# Minibinder substitutions against an Alicyclobacillus tRNA methyltransferase

An arginine flanked by phenylalanines, on a helix near the C terminus, marked the modelled binding site on tRNA (guanine-N(7)-)-methyltransferase from Alicyclobacillus. Binding was never measured, and all structures and outcomes described here are computational predictions.

Target sequence: MRIRRQYRLPLYQQRAGNYLWNSAESLLNDTDFWLPEKQVCMEVGCGRGAFLCQLASQFPDIHFLGVDIEPYLTAFTATRAREAGLKNIRTLSADISTLMEHLPRHRLTRIYLNFSDPWPHRRHEKRRLTHPRFIQLYERWLNKDGALEQKTDNGPFFAWSIQQFQKVGWSVCEIEHHVGENGLSTETCSYSGKYIQTDFEARFRQEGLTIHYLLAIPPKTL

Starting minibinder, 63 residues: MLQDYLERGWTKDYLQWYLNKKLYEFEILEEDGEELDEEEREMKRRYEEMYKEMKEYFKKKEQ

Predicted complex (target, then binder):
């Protein structure tokens, strides 16, 4: 289904200013975003930015990158962040499969996958964001202390994802098959997305569906 | 209707994800201060109906 508000894209691109990027090469020139002392976390499939903006608001000293293949969504997210005064967000319109060498090696602290497309047919398994072809990208980009977080409503996809991480030597931790709506104050991980609710997630919870969560750690980066 | 998706081999889990995603897209437009046009309201209504049909279909099948 195509985005029905496509004619508004130039308006959002203008309002987004330097928060929105259309190439990784240009984004790397944003030296303030990539300051060595700043942690950078990435959401793959940032949508309209509800998740990312919540994290950026709570953690102003951490930088957040939203990547989405749909240009309208990254422009909208960037506009949302800029108009909210969040200085620690950038968005990139890209297919992550094209980004291998275009994002810095071992630079990211967290990658978030929230409710990504499960793709129902076996012939489309390579499109799943937890397929090994994508895990190798995440492994290249995560630093030695980094991890990936996945949330999904789809149990079979979640189980399949665990197997894919394990096949390539990642450790899968904090496996939960029924994540609660509320996270109590916790000392375990301040910038975790586990209890940051997306708008999409709110809909699943209203329907009484359970949410699965995992933390995946690349090999040799404990 | 729902039967077309079932004949494509779509599972309950995928239909739940897909239909909730479609309905969420309309809700986001409304929350962004945008009014749905007539065609969009009709499409939203059709997805709402299909979601109700899906829940009834799988509820019967699970008995």
């Amino acid at each position: 289904m195509r985005i029905r508000r496509q004619y508004r894209l130039p308006l959002y691109q203008q309002r987004a200013g330097n928060y929105l990027w259309n190439s990784a090469e240009s984004l790397l020139n944003d030296t303030d975003f990539w300051l060595p002392e700043k942690q950078v976390c990435m959401e793959v499939g940032c949508g309209r930015g509800a998740f990312l903006c919540q994290l950026a608001s709570q953690f102003p000293d951490i930088h957040f990158l939203g990547v989405d293949i749909e240009p309208y969504l990254t422009a909208f997210t960037a506009t949302r962040a800029r108009e909210a005064g969040l200085k620690n967000i950038r968005t990139l319109s890209a297919d992550i499969s094209t980004l291998m060498e275009h994002l810095p090696r071992h630079r990211l602290t967290r990658i978030y996958l929230n409710f990504s497309d499960p793709w129902p047919h076996r012939r489309h398994e390579k499109r799943r964001l937890t397929h090994p072809r994508f895990i190798q990208l995440y492994e290249r980009w995560l630093n030695k202390d980094g991890a990936l977080e996945q949330k999904t409503d789809n149990g079979p996809f979640f189980a399949w994802s665990i197997q894919q991480f394990q096949k390539v030597g990642w450790s899968v931790c904090e496996i939960e098959h029924h994540v609660g709506e509320n996270g109590l104050s916790t000392e375990t991980c301040s910038y975790s997305g586990k209890y940051i609710q997306t708008d999409f997630e709110a809909r699943f919870r209203q329907e009484g569906l359970t949410i699965h969560y995992l933390l995946a750690i690349p090999p040799k980066t404990l | 209707m729902l039967q077309d998706y079932l004949e494509r081999g779509w599972t309950k889990d995928y239909l739940q994800w897909y239909l909730n995603k479609k309905l969420y897209e309309f809700e986001i437009l409304e929350e962004d201060g945008e009014e749905l046009d007539e065609e969009e309201r009709e499409m939203k209504r059709r997805y709402e109906e299909m979601y109700k049909e899906m829940k009834e279909y799988f509820k019967k099948k699970e008995q």

That arginine, target R203, met N20, L23 and E27 on the binder's second helix. The start of this helix lay against the target's F115–P120 loop, while the acidic stretch at and beyond its other end faced target R4, R5, R8 and R48. Each round was built on, and compared with, the best design so far.

## Round 1: E27Y and E40Y

Tyrosines replaced binder E27 in helix 2, which formed a salt bridge with target R203, and E40 in helix 3, which paired with target R4 and R5. The calculation disfavored the pair, and it was dropped. No reliable pose emerged. Lost charge pairing was a plausible cause, though neither substitution was tested alone.

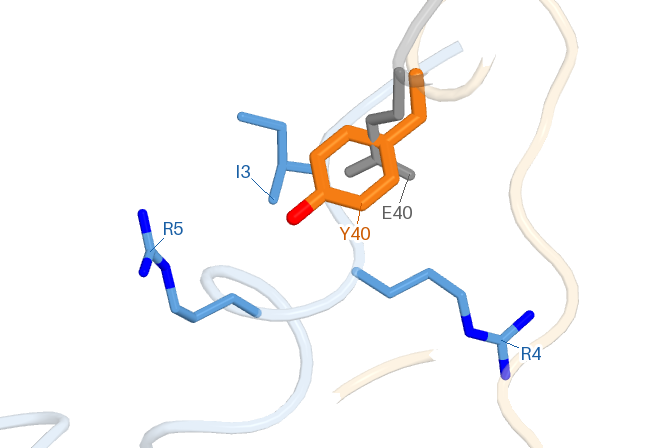
Binder E40Y beside target I3, R4 and R5, with the old side chain gray, the new one orange and target residues blue. In every panel, a dashed line is a polar contact in that particular model; the text follows the consensus of the predictions, so the two can differ.

## Round 2: E40K

This substitution reversed the charge of binder E40, the partner of target R4 and R5. It was predicted to be neutral and was not kept. The lysine found no steady partner, and binder E34 lost its salt bridges to target R5 and R8, so these pairings appeared dispensable. That pointed tentatively to E27Y in round 1, although tyrosine at position 40 might behave differently from lysine.

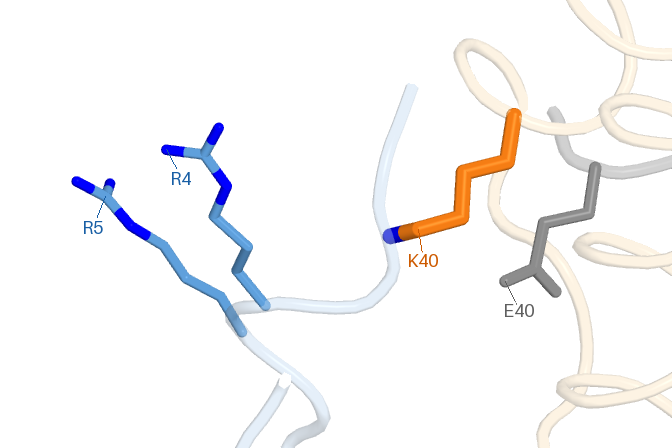
Binder E40K with target R4 and R5.

## Round 3: Y14V and N20F

In helix 2, binder Y14 had rested on target P118 and P120, while N20 hydrogen-bonded to target R203 and touched F204. The variant was expected to be a weaker binder and was discarded. It could not be placed with confidence. Phenylalanine cannot make asparagine's side-chain hydrogen bonds and valine suits helices poorly, so either may have contributed.

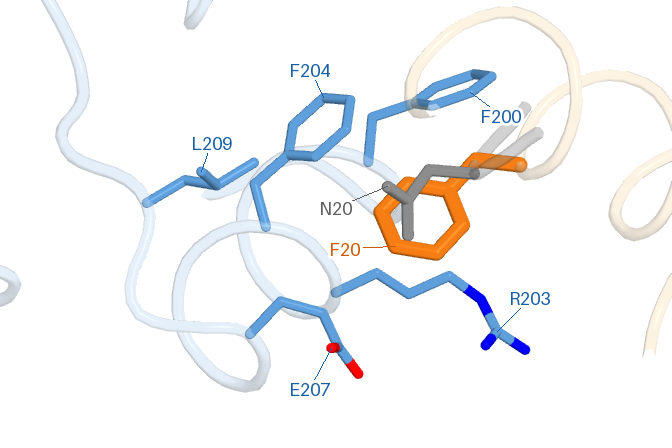
Binder N20F among target F200, R203, F204, E207 and L209.

## Round 4: Y14V and Q16K

Valine again replaced the binder tyrosine on target P118 and P120, and lysine replaced Q16, which lay against target L209. This combination was predicted to be strongly deleterious and was dropped. There was no trustworthy pose to interpret. Y14V, shared with round 3, came under suspicion but was never isolated.

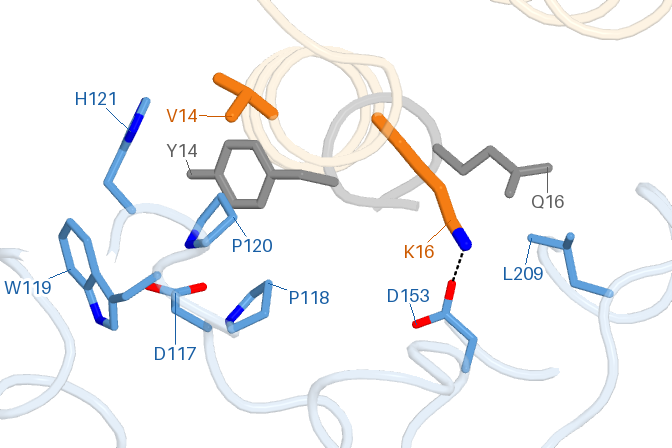
Binder Y14V and Q16K with the target's D117–H121 loop, D153 and L209.

## Round 5: W10V and D32S

Binder W10, in a loop, had grazed target H121, and D32, late in helix 2, had paired with target R48 and touched F76. The substitutions were disfavored by the calculation, leaving the starting design in place. With the pose uncertain, the contacts could not show which smaller side chain mattered.

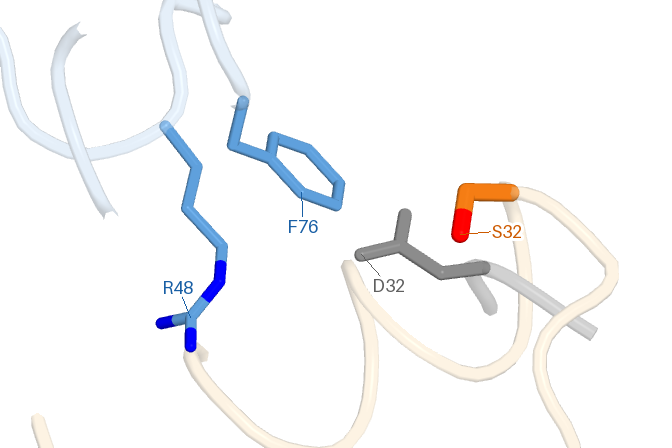
Binder D32S beside target R48 and F76.

## Round 6: Y14S and E27D

Both substitutions shortened binder side chains: Y14 on target P118 and P120, and E27 opposite target R203. The predicted effect was neutral, and neither was retained. D27 preserved the salt bridge, while S14 and now binder W10 touched target P120. The ring at position 14 therefore seemed replaceable in this setting, and a shorter acid appeared adequate at 27.

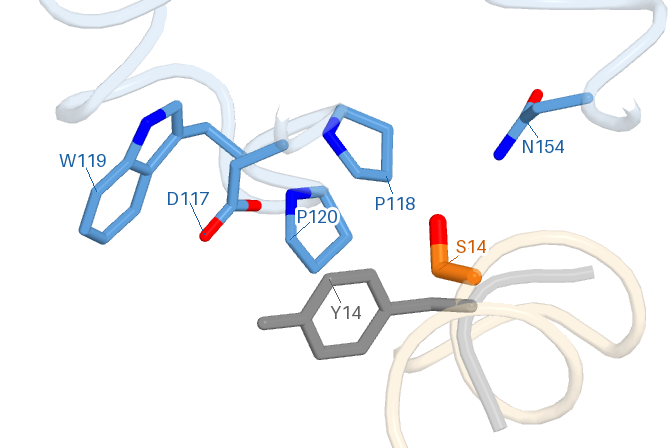
Binder Y14S with target D117, P118, W119, P120 and N154.

## Round 7: D13E and D32N

At opposite ends of helix 2, binder D13 had touched target P156, and D32 had engaged target R48 and F76. The calculation favored this variant, which became the best design so far.

E13 only brushed target D153, N154 and P156, and N32 stayed on F76 without the salt bridge. Binder Y14 gained a hydrogen bond to target D117, and binder W17 exchanged contact with target F200 for D153. Better seating against the target loops may have outweighed the lost ion pair, but neither substitution could be credited alone.

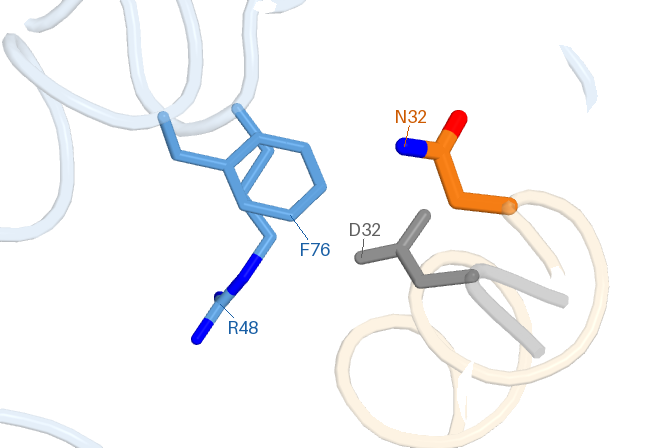
Binder D32N beside target R48 and F76.

## Round 8: K22R and E34M

Binder K22 in helix 2 had hydrogen-bonded to the backbone of target M1. Binder E34, in the following loop, had paired with target R5 and R8 and hydrogen-bonded to Y12. Weaker binding was expected, and the variant was set aside. R22 scarcely reached target M1, and M34 simply lay against R8 and Y12. Losing polar bonds at both positions may explain the result.

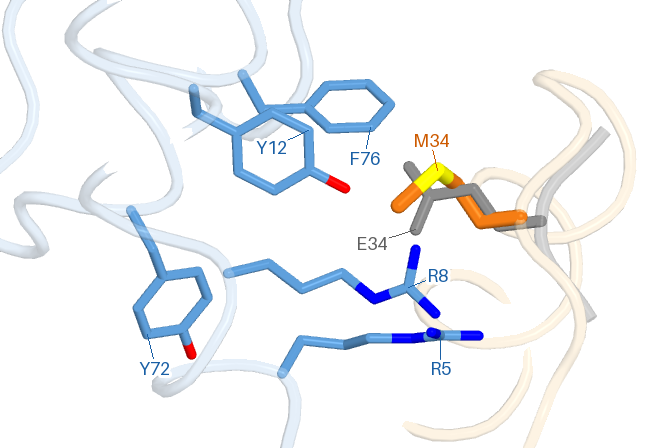
Binder E34M among target R5, R8, Y12, Y72 and F76.

## Round 9: N20M and L23I

Midway along helix 2, binder N20 had hydrogen-bonded to target R203 and touched F204, while L23 leaned on that same arginine. The pair was predicted to be beneficial and was carried forward. M20 extended across target R203, F204 and E207, whereas I23 made only glancing contact with R203. Broader packing by the flexible methionine may have compensated for the hydrogen bond.

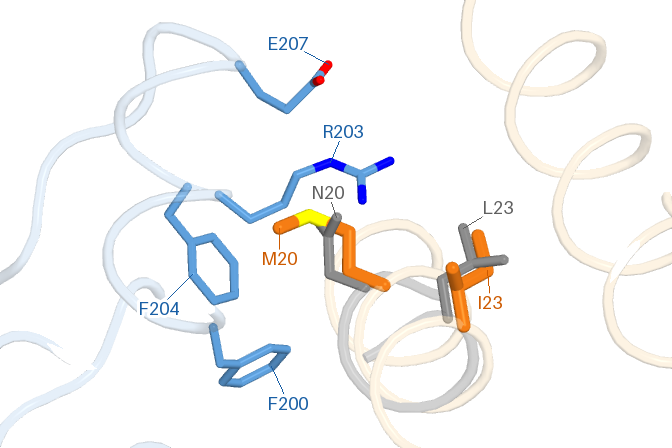
Binder N20M and L23I with target F200, R203, F204 and E207.

## Round 10: M20N, I28A and L29E

Binder M20, lying across target R203, F204 and E207, reverted to asparagine. Farther along the helix, I28 had touched target R48, and L29 had contacted target I3, R5 and F76. The result was expected to be a stronger binder and became the best design so far.

N20 recovered its hydrogen bond, and A28 still reached target R48. E29 formed salt bridges with target R5 and R48 and a hydrogen bond to Y72. An acid probably suited these basic surroundings better than leucine, although its contribution was not isolated.

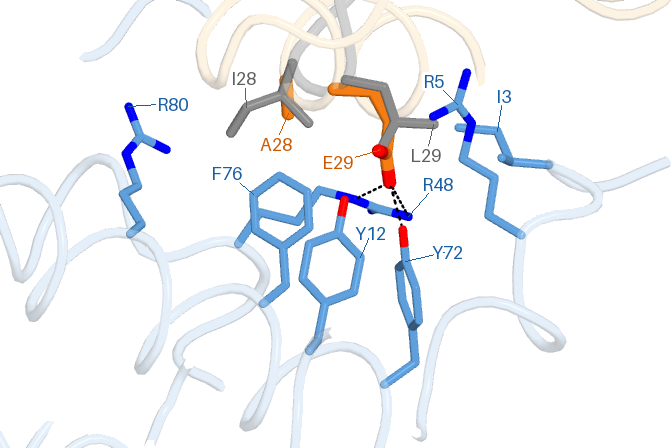
Binder L29E and I28A among target I3, R5, Y12, R48, Y72, F76 and R80.

## Round 11: L36Y

Tyrosine replaced binder L36, a loop residue that had just skimmed target R5. The substitution was predicted to be deleterious and was not kept. Y36 only grazed target R8. Its loop neighbors gained contacts with target R4 and R8, but binder A28 lost target R48. These mixed shifts gave no clear explanation.

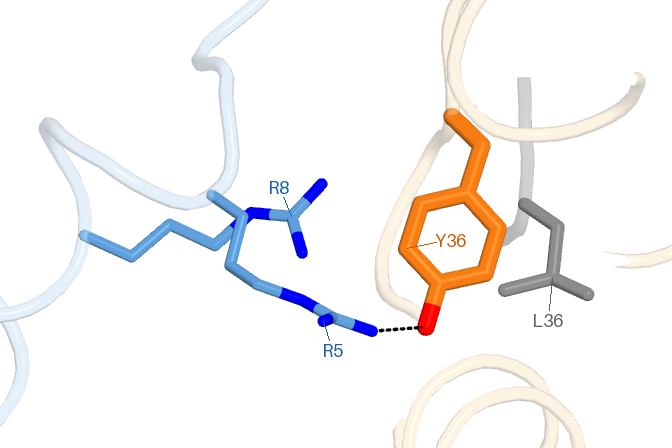
Binder L36Y near target R5 and R8.

## Round 12: E13H, K21F and Y24E

Along helix 2, binder E13 had touched target P156, K21 had lain on target F200, and Y24 had covered target D199 and F200. The calculation strongly disfavored the variant, and it was discarded. No dependable pose was obtained. Replacing a ring with an acid beside target D199 could have cost packing and added repulsion, but the other substitutions may have shared the blame.

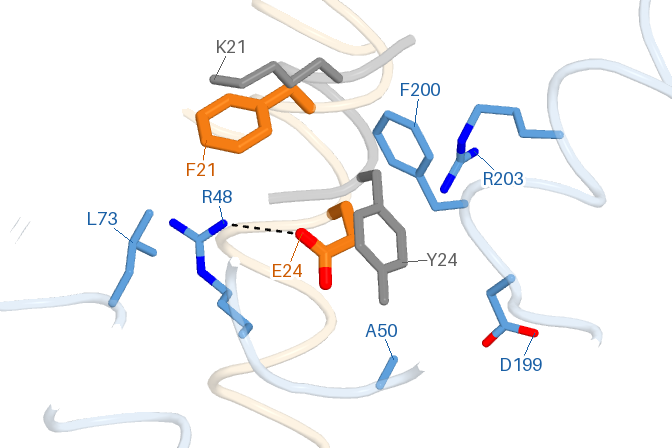
Binder Y24E and K21F with target R48, A50, L73, D199, F200 and R203.

## Round 13: Y24L

Binder Y24, over target D199 and F200, was now changed alone. The leucine variant was expected to be a much weaker binder, so tyrosine stayed. L24 still touched both residues and also target R203, but binder E13, W17 and I23 lost contact with target P156, D153 and R203, respectively. The aromatic ring probably helped seat the helix in a way leucine could not, consistent with round 12.

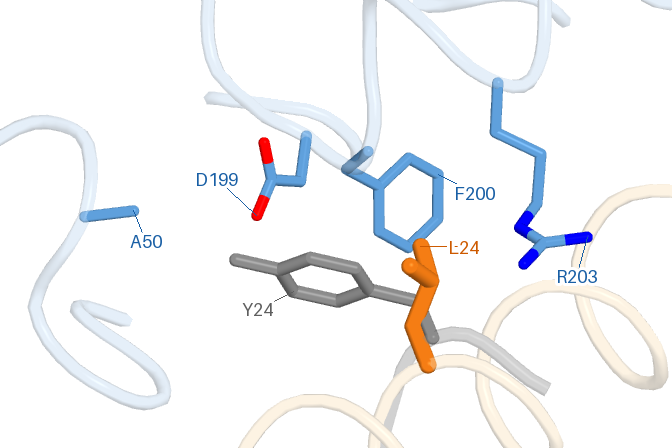
Binder Y24L with target A50, D199, F200 and R203.

## Round 14: F26I and E34K

Binder F26 in helix 2 had touched target I3, and loop residue E34 had bonded to target R5, R8 and Y12. The calculation showed no real preference, and the pair was not adopted. I26 contacted target M1, while K34 sat near the like charge of target R8. This tolerance suggested that losing the acid at 34 did not by itself explain round 8.

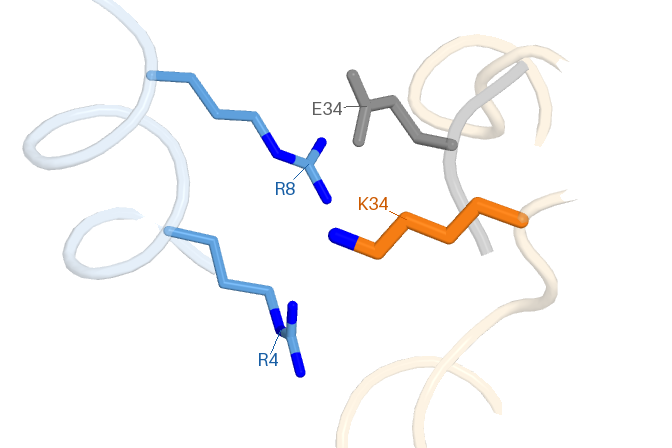
Binder E34K near target R4 and R8, with the old binder overlaid on the new pose.

## Round 15: K21Q and E35W

Binder K21 had rested against target F200, and E35 in the loop had made a backbone hydrogen bond to target R5. Together the substitutions were predicted to be deleterious, and both were dropped. Q21 kept its contact, W35 hardly reached target R8, and binder E40 lost its salt bridge to target R5. The bulky tryptophan may have disturbed the loop, though K21Q could not be excluded.

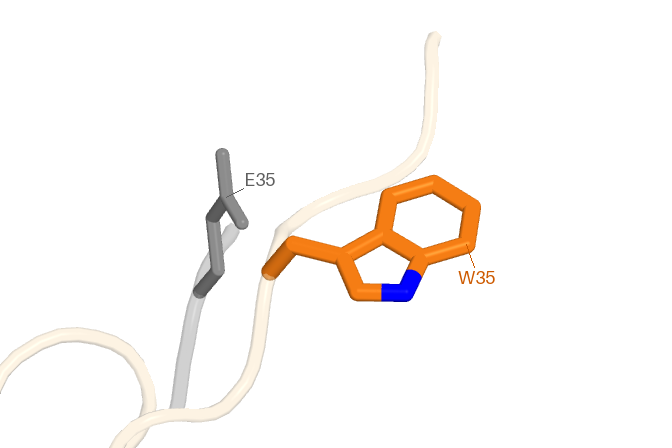
Binder E35W, with no target residue close enough to be drawn.

## Round 16: E35R and Y51L

Arginine replaced binder E35, whose backbone bonded to target R5, and leucine replaced Y51 in helix 3, which touched target E207. Binding was expected to be about the same, and the best design so far stood. R35 retained the backbone bond, which may explain why charge reversal was tolerated. L51 made only light contact with target R203 and E207.

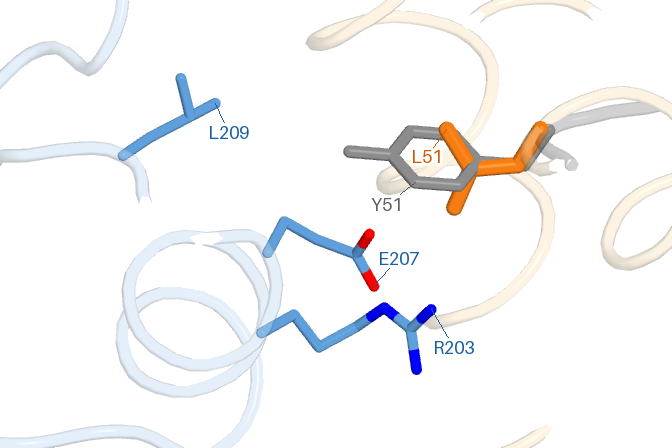
Binder Y51L near target R203, E207 and L209.

## Round 17: E31R

Binder E31 in helix 2 had formed a salt bridge with target R80 while lying close to the like-charged target D199. Arginine was favored by the calculation and was kept. R31 lay against D199 and formed a salt bridge with it, and binder Y24 gained a hydrogen bond to the same aspartate. Turning repulsion into attraction probably outweighed the lost pairing with target R80.

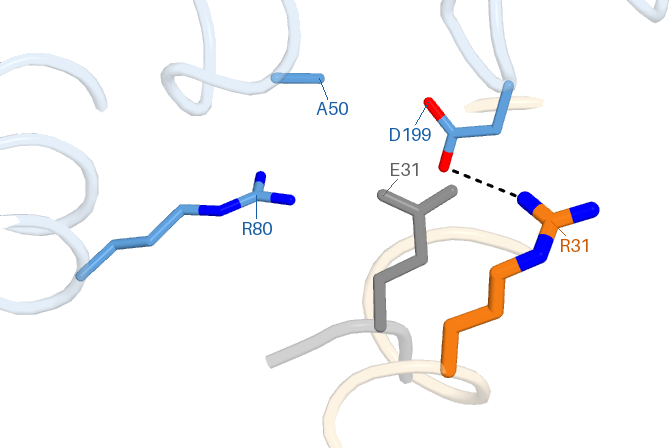
Binder E31R with target A50, R80 and D199.

## The combined design: D13E, L23I, I28A, L29E, E31R and N32 for D32

Round 17 gave the overall best design, which had a confidently modelled interface and was expected to be a much stronger binder than the start.

Final sequence: MLQDYLERGWTKEYLQWYLNKKIYEFEAEERNGEELDEEEREMKRRYEEMYKEMKEYFKKKEQ

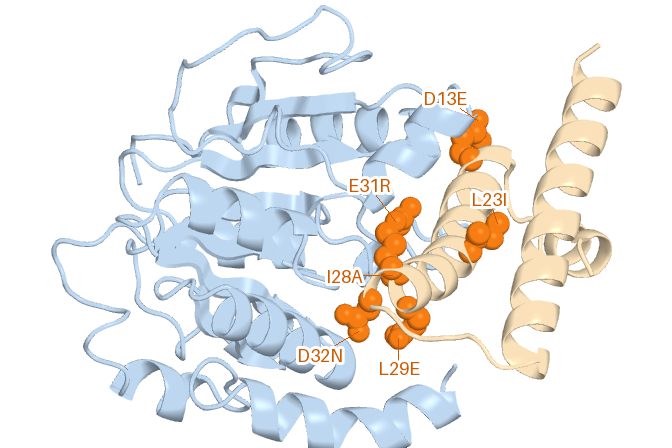
The whole final complex, with the target pale blue, the binder pale orange and side chains that differ from the start as orange spheres.

## What the predictions favored

Binder helix 2 carried most of the interface. The clearest preferences, from single substitutions, were tyrosine at 24 over target D199 and F200, and arginine at 31 opposite target D199. Combined substitutions suggested an acid at 29 for target R48 and nearby arginines, and an acid of either length at 27 for target R203. Asparagine or methionine could serve at 20, and binder E13, I23, A28 and N32 were favored only as parts of groups. Binder W17 lay against the target's F115–P118 loop but was never varied.

The predictions argued against leucine at 24, an acid at 31 and tyrosine at 36 and, less certainly, against valine at 14 or aromatic residues at 20, 27 and 35. Variants with charge reversals at binder positions 34, 35 and 40 were predicted to be neutral, so charge matching seemed to matter more along helix 2 than in the stretch beyond it.